Engineer: The target is a bacterial guanylate kinase: MGKIITLSGPSGVGKTTLFYLIETKLKQEKIKLIPRYTNRPIRKGEQEGFEYHFVTHDGLLQKVLENDFIHFEKWGDYYSAIEKNILDETIKSDYDGIVLASIFGTNRLQATYHDKIVPIYMWSGRYQSLHNRECLSPFCEEIIELKSRIRKKLVDDGFSEFEKETLANEEFLEKRMIDNYLDIAAVYGKLMSGDKYYILENLHKKESDTANNFLEYINELRKR

The starting design is a helical minibinder: MKEFFVKVLERVLELVEENDDLENLKVDLKDDLSQVIYNALLSLGFDEDEAEEFMKDFKKKLEETKSKSEAKEVFKKALEEVEKN

This is the structural model for those sequences.
């Protein structure tokens, strides 16, 4: 019986990079990636059907009317949702599934699927820094690193450096950092209450180690 | 710094307004969103006793609500009280 691994973590932590690093091993390891549905426009460098299925607003609403989703979130003007049928099929299979989910999305999945949900939180620093309340400071080194990674991606995606692009990027960055704070504060609370989240460290320039540790953890779960 | 945490609390209100089910809203606010609010209160200058009392009163009022509209008003009044600090 398959497990559903929820991969959580703040924006900029490297979840997409992890998926690309493990992509060639997915079939061998009996793992499948479960894309979420969103009506957010596809961004430069994103692939349809990898992390997300990019749909129109009306297309998303049609799926809602068909009761196809188990989890449905709104973030600003856009929605994100997890399709129920693919989760049900994966649990019945000999494959494990990976789905991107917030801490809140993980709660929703756990309410339905219980111990079939395996929560993993990806973090830009050492595990111990999440147990320190100072991780809730916008001046924390790990949070500053996340901000730097997000800013670099905006520049690399060809956005103008000056005027309008700079102002729009700063607003975007601020909203991302606010959402990152919500995410980090929520997982901090989970850890302080003793909830079992596996913390997957993704230190700067250690992405291959992170990918290896991730796959190793899934294999350890299978021995239970 | 205080401005950032006020924006965090405003973002929580947006999530409350966007929730599609009163019971899901109560669960989120009782557990994970409550932790977000509590830590934001500490960052805004509440001490632990003040933050705990605020959260206890807030959760009690929220639990007593019968509609999403009532829950939203409880949250809005709570946020206004925090912003006066």
């Amino acid at each position: 019986m398959g497990k559903i691994i929820t991969l959580s973590g703040p924006s900029g932590v490297g979840k997409t990079t992890l998926f690309y690093l493990i992509e060639t091993k997915l079939k061998q390891e009996k793992i499948k990636l479960i894309p979420r549905y969103t009506n957010r426009p596809i961004r430069k460098g994103e692939q349809e059907g990898f992390e997300y299925h990019f749909v129109t607003h009306d297309g998303l609403l049609q799926k809602v009317l068909e009761n196809d989703f188990i989890h449905f979130e709104k973030w600003g003007d856009y929605y994100s949702a997890i399709e129920k049928n693919i989760l049900d099929e994966t649990i019945k299979s000999d494959y494990d599934g990976i789905v991107l989910a917030s801490i809140f999305g993980t709660n929703r999945l756990q309410a339905t699927y219980h111990d079939k949900i395996v929560p993993i939180y990806m973090w830009s620093g050492r595990y111990q820094s999440l147990h320190n309340r100072e991780c809730l400071s916008p001046f924390c080194e790990e949070i500053i690193e996340l901000k730097s990674r997000i800013r670099k991606k905006l520049v690399d995606d060809g956005f103008s450096e000056f005027e309008k692009e700079t102002l729009a990027n700063e607003e975007f960055l601020e909203k991302r950092m606010i959402d990152n704070y919500l995410d980090i504060a929520a997982v901090y609370g989970k850890l302080m209450s003793g909830d079992k989240y596996y913390i997957l460290e993704n230190l700067h320039k250690k992405e291959s180690d992170t990918a290896n540790n991730f796959l190793e953890y899934i294999n350890e779960l299978r021995k239970r | 710094m205080k401005e950032f945490f006020v924006k965090v609390l405003e973002r929580v209100l947006e999530l409350v307004e966007e929730n599609d089910d009163l019971e899901n809203l109560k669960v989120d606010l009782k557990d994970d969103l409550s932790q977000v609010i509590y830590n934001a209160l500490l960052s805004l200058g509440f001490d632990e006793d003040e933050a705990e009392e605020f959260m206890k009163d807030f959760k009690k009022k929220l639990e007593e609500t019968k509609s999403k509209s009532e829950a939203k008003e409880v949250f809005k009044k709570a946020l206004e009280e925090v912003e006066k600090n």

Where do they meet?

Analyst: Mainly along a target helix bearing I178, Y181 and L182, which the binder's first two helices cover. Nearby are the target's F104, a loop carrying P138 and F139, and charged residues such as K74, R108, E174, D179 and K190. All structures and outcomes here are computed, and none has been tested experimentally. Each variant is compared with the reference, the best design up to that point.

Engineer: Does E to R at binder position 18 gain or lose affinity?

Analyst: Neither, by prediction. E18, in the first helix, rests against the target's K74. Arginine keeps that contact while bringing like charges together, so the charge here seems to matter little. The starting design remains the reference.

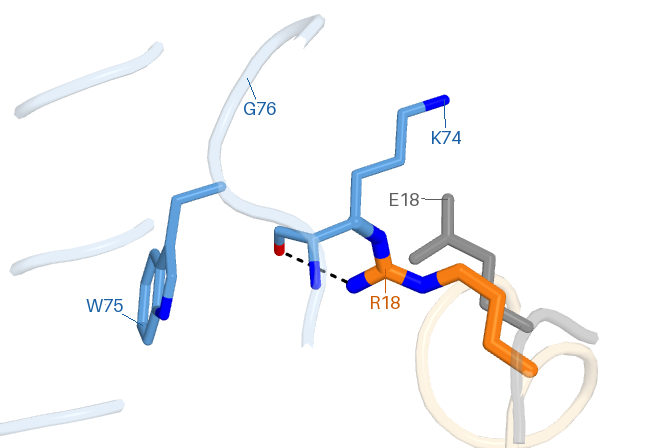
E to R at position 18 near target K74, W75 and G76, with the old side chain gray, the new one orange and target residues blue. These views use one predicted model apiece and draw its polar contacts as dashes; only those that persist from model to model count as bonds in the text.

Engineer: Does a variant with F to Y at position 5, D to N at 28 and S to V at 43 bind more or less avidly?

Analyst: About as avidly, in the model, so it is not adopted. Y5 keeps the contact with target Y181 and adds a hydrogen bond to it. In the second helix, N28 trades a salt bridge with target R108 for a hydrogen bond to N107 and contact with F104. V43 loses serine's faint touch on R133 and Y181. These changes may offset one another.

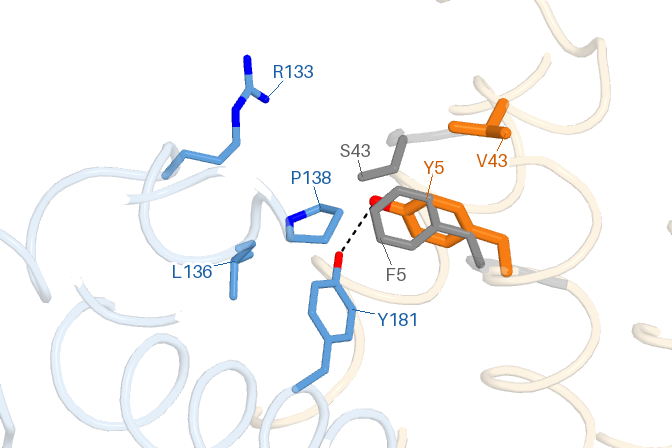
F to Y at position 5 and S to V at 43, with target R133, L136, P138 and Y181.

Engineer: Is V to T at position 36 a gain, a loss or neutral for binding?

Analyst: Predicted neutral, and the reference stands. V36, in the second helix, lies against the target's L182, A185 and A186, while threonine meets Y181 and L182. The two side chains are similar in size, which may be why the added hydroxyl is tolerated.

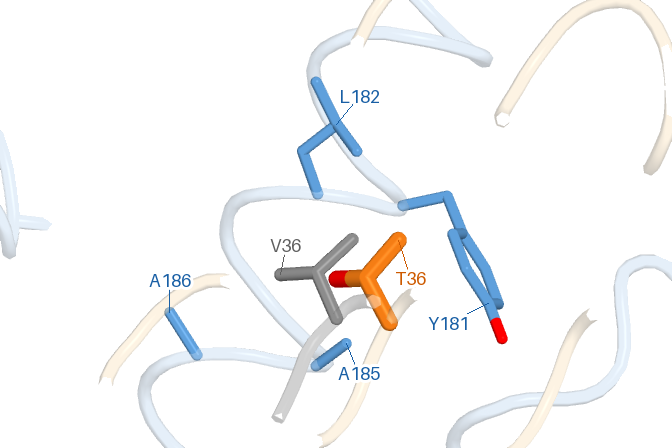
V to T at position 36, with target Y181, L182, A185 and A186.

Engineer: Would L to K at position 15 compromise the binder's hold?

Analyst: Unlikely; the modelled hold tightens, and this becomes the reference. L15, in the first helix, only grazes target L182. Lysine lays its hydrocarbon stem against F104 and L182 and forms a salt bridge with the target's E73. Binder R11 also gains a hydrogen bond to the backbone of target K74. A long side chain with a charged tip seems to suit this border between nonpolar and acidic surface.

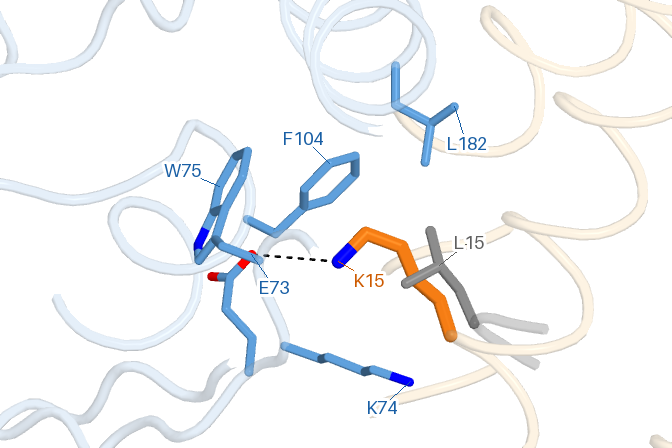
L to K at position 15, with target E73, K74, W75, F104 and L182.

Engineer: Do F to L at position 5, N to R at 39 and A to V at 40 make a stronger or weaker binder?

Analyst: A weaker one, by prediction, so K15 remains the only change carried. L5 still touches target Y181. R39 reaches A185 and Y188, but gives up asparagine's hydrogen bonds with R133 and Y181, and V40 loses the backbone hydrogen bond that A40 makes to Y181. Those lost bonds are a plausible cause, though no single replacement can be blamed.

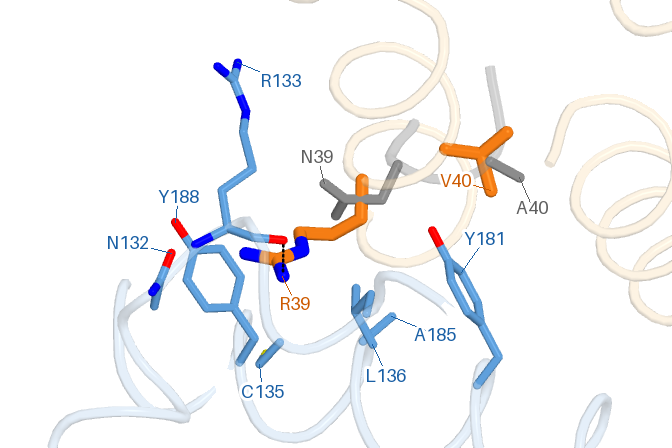
N to R at position 39 and A to V at 40, with target R133, L136, Y181, A185 and Y188.

Engineer: What happens to affinity with D to E at position 28, A to S at 40 and L to S at 42?

Analyst: It is predicted to fall, and the variant is dropped. E28 preserves the salt bridge with target R108. S40, however, loses the backbone bond to Y181, and S42 hardly reaches R133, which leucine lies against. The cost may come from loosening that end of the second helix.

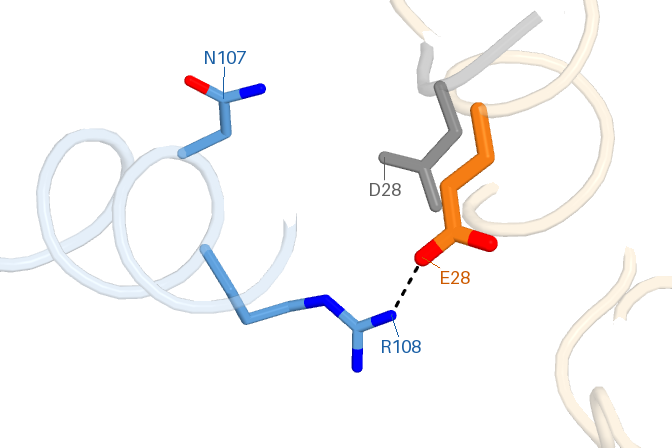
D to E at position 28, with target N107 and R108.

Engineer: How avidly does the binder hold with M to E at position 1, D to Q at 32 and N to V at 39?

Analyst: Less avidly than the reference, in the model, so it is set aside. At the binder's tip, E1 keeps target F139 but loses P138. Q32 retains the hydrogen bond to N107 but, being uncharged, cannot form the salt bridge with K190. V39 still touches L136, while the hydrogen bonds from positions 39 and 40 disappear. Any of these losses could contribute.

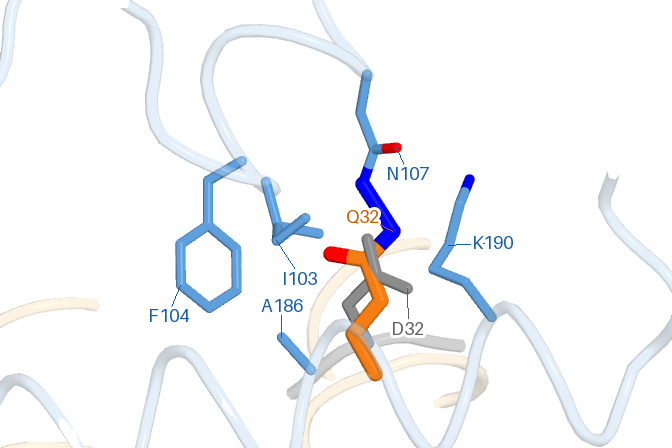
D to Q at position 32, with target I103, F104, N107, A186 and K190.

Engineer: How would you label S to V at position 43 with K to R at 72: gain, loss or neutral?

Analyst: A predicted loss, and neither is kept. V43 gives up serine's slight contact with the target, and binder position 72, in the fourth helix, has no lasting contact either way. The backbone bonds from binder N39 and A40 to target Y181 vanish, as does that from R11 to target K74. The effect may be indirect, but V43 also appears in an earlier neutral variant, so the cause is uncertain.

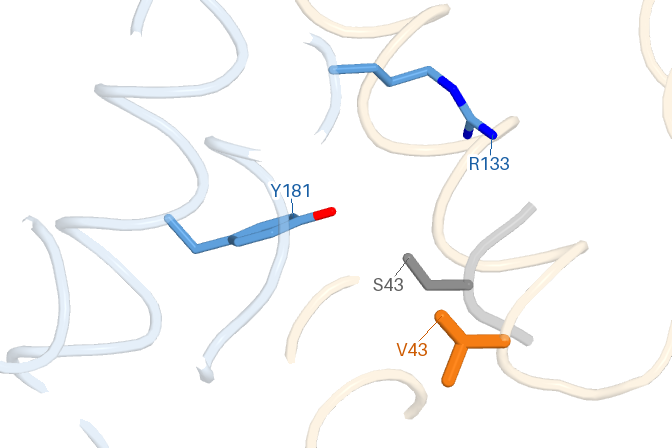
S to V at position 43, with target R133 and Y181.

Engineer: Would F to L at position 5 with V to D at 8 weaken the hold?

Analyst: Yes, severely by prediction, and the reference is unchanged. Binder F5 and V8 both lie against target Y181. The variant has no reliably placed complex, so its contacts cannot be read. Burying an aspartate by an aromatic ring would be costly, though the leucine may share the blame.

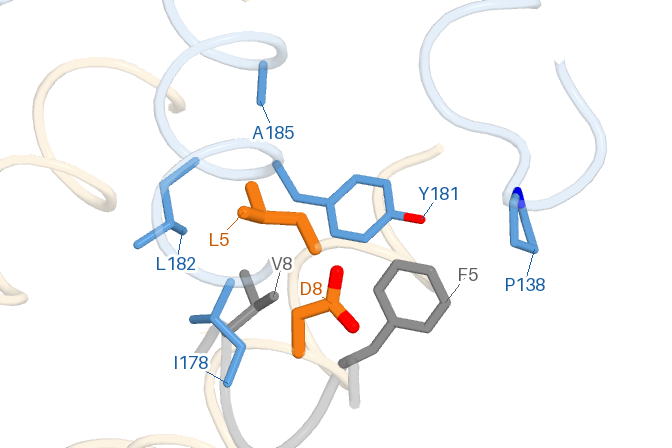
V to D at position 8 and F to L at 5, with target P138, I178, Y181, L182 and A185.

Engineer: Is the binder stronger or weaker with F to V at position 4, K to R at 15 and N to A at 19?

Analyst: Weaker in the model, so these are discarded. The F4 ring spans target M177, I178 and Y181, whereas valine touches P138 and F139 instead. R15 keeps F104 but loses L182 and the salt bridge to target E73, so arginine does not reproduce lysine's contacts here. A19, in the loop after the first helix, cannot make asparagine's hydrogen bond to R108.

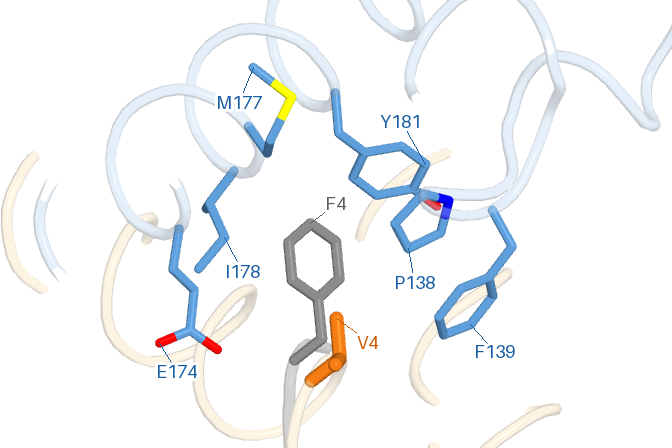
F to V at position 4, with target P138, F139, E174, M177, I178 and Y181.

Engineer: Does V to L at position 36 raise or lower affinity?

Analyst: It lowers the computed affinity and is not kept. Leucine holds on to target L182 and A185 but loses Y181, and farther away binder F4 comes off M177 and I178. Since threonine is tolerated here, the likely trouble is extra bulk shifting the binder.

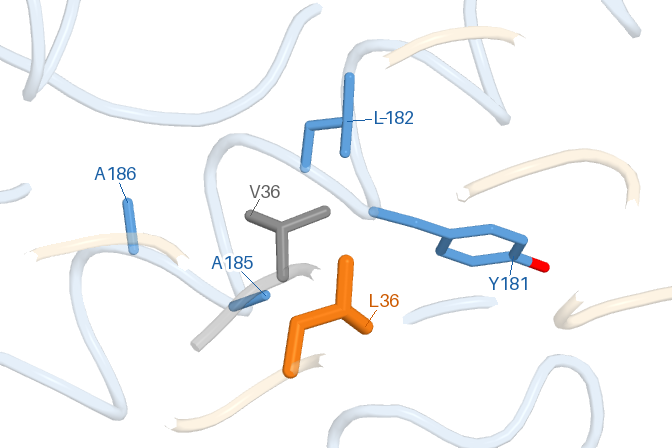
V to L at position 36, with target Y181, L182, A185 and A186.

Engineer: Is binding more or less avid with V to M at position 8, N to F at 19 and D to F at 28?

Analyst: Much less avid, by prediction, so the reference stays. M8 keeps target Y181 and adds I178. F19 only brushes F104 and F28 rests on it, each giving up a polar link to R108, although binder D20 picks up a salt bridge there. Binder V36 also loses L182. Crowding by the larger side chains is possible, but the contacts do not settle it.

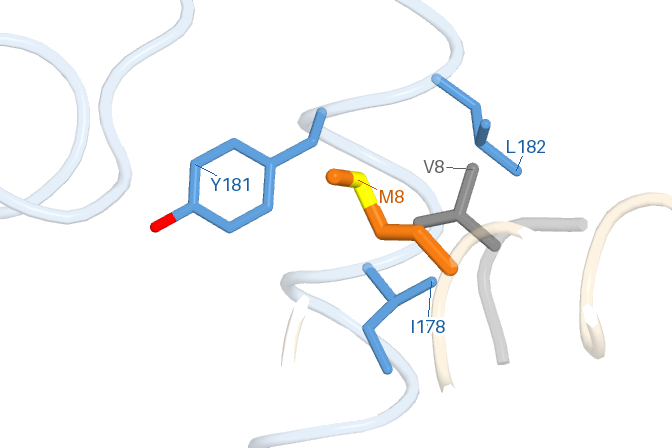
V to M at position 8, with target I178, Y181 and L182.

Engineer: Are N to E at position 24 and V to A at 36 together a gain, a loss or neutral?

Analyst: A predicted gain, making this the new reference. N24, early in the second helix, already touches target R108, and glutamate adds a salt bridge. A36 keeps only Y181, while binder L33 now reaches L182 and D28 reaches F104. The smaller side chain may let the helix settle, though the credit cannot be divided. The gain comes despite binder K15 losing its bridge to target E73 and R11 its bond to target K74.

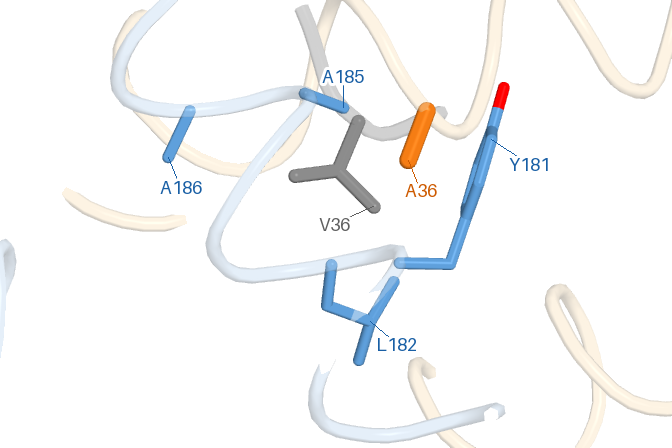
V to A at position 36, with target Y181, L182, A185 and A186.

Engineer: Is L to F at position 44 likely to compromise the hold?

Analyst: Yes, the modelled hold is far weaker, and leucine stays. Neither side chain at this second-helix position keeps contact with the target. Yet binder F5 loses Y181, K15 loses F104 and Q35 loses A185. The ring may disturb the binder's own packing and so displace its binding face.

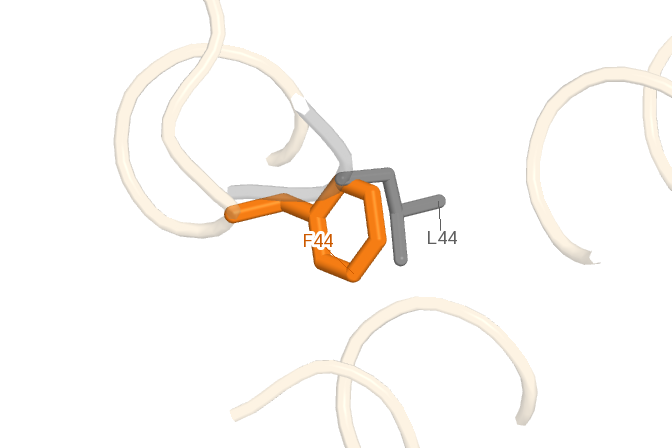
L to F at position 44, with no target residue close enough to be drawn.

Engineer: Do E to P at position 18 and E to K at 48 strengthen or weaken the binder?

Analyst: They are predicted to weaken it greatly and are dropped. P18 scarcely reaches target K74, and position 48, in the third helix, has no stable target contact before or after. Binder K15 even regains its bridge to target E73, so the contacts explain little. Arginine is tolerated at 18, which suggests proline may distort the helix, though K48 cannot be excluded.

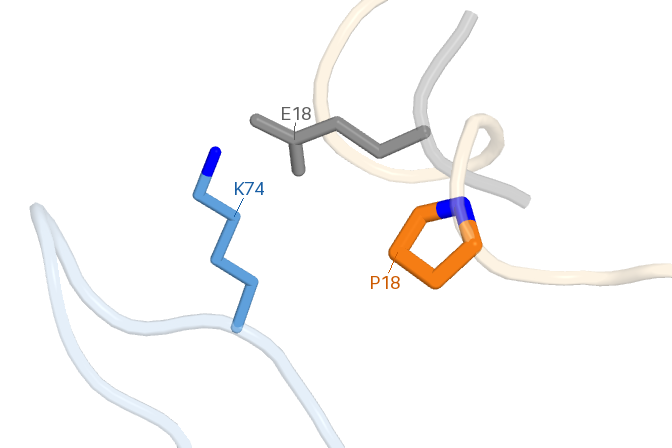
E to P at position 18, with target K74.

Engineer: Is affinity gained or lost with V to I at position 12, D to M at 28 and E to M at 83?

Analyst: Gained, according to the prediction, and all are adopted. I12, in the first helix, offers target L182 a slightly larger nonpolar side chain. M28 gives up the salt bridge with R108 but stays against F104, whose ring should suit a flexible, nonpolar neighbour. Position 83, in the fourth helix, makes no lasting target contact in either form. Binder K15 recovers target E73 and L182, and R11 its bond to target K74. Which replacement matters most is unresolved.

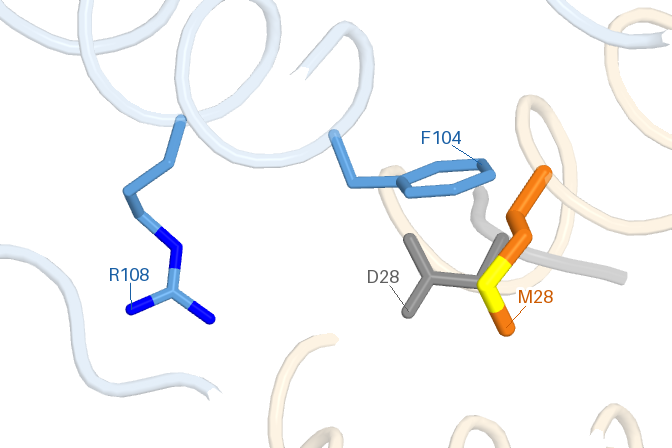
D to M at position 28, with target F104 and R108.

Engineer: Which design comes out best overall?

Analyst: That variant, whose predicted binding is far better than the start's, with a confidently modelled interface. It carries I12, K15, E24, M28, A36 and M83: MKEFFVKVLERILEKVEENDDLEELKVMLKDDLSQAIYNALLSLGFDEDEAEEFMKDFKKKLEETKSKSEAKEVFKKALEEVMKN

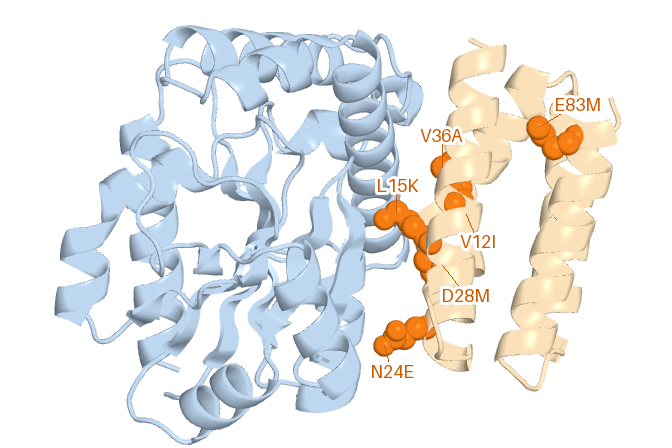
The whole final complex, with the target pale blue, the binder pale orange and the side chains that differ from the start as orange spheres.

Engineer: What does this target want from a binder?

Analyst: The predictions favor nonpolar cover at the centre: binder M1, F4 and F5 over the target's P138, I178 and Y181, and I12, M28 and L33 over L182 and F104. Around it they favor matched charges, with binder K7, R11 and K15 facing target E174, D179 and E73, and binder E24 and D32 facing R108 and K190. They also favor a small side chain at 36 and an asparagine at 39 to hydrogen-bond with target Y181.

They disfavor leucine at 36 and phenylalanine at 44. Less certainly, because these come in combinations, they argue against shrinking the rings at 4 and 5, charge or bulk at 8, proline at 18, and replacing N39 or A40.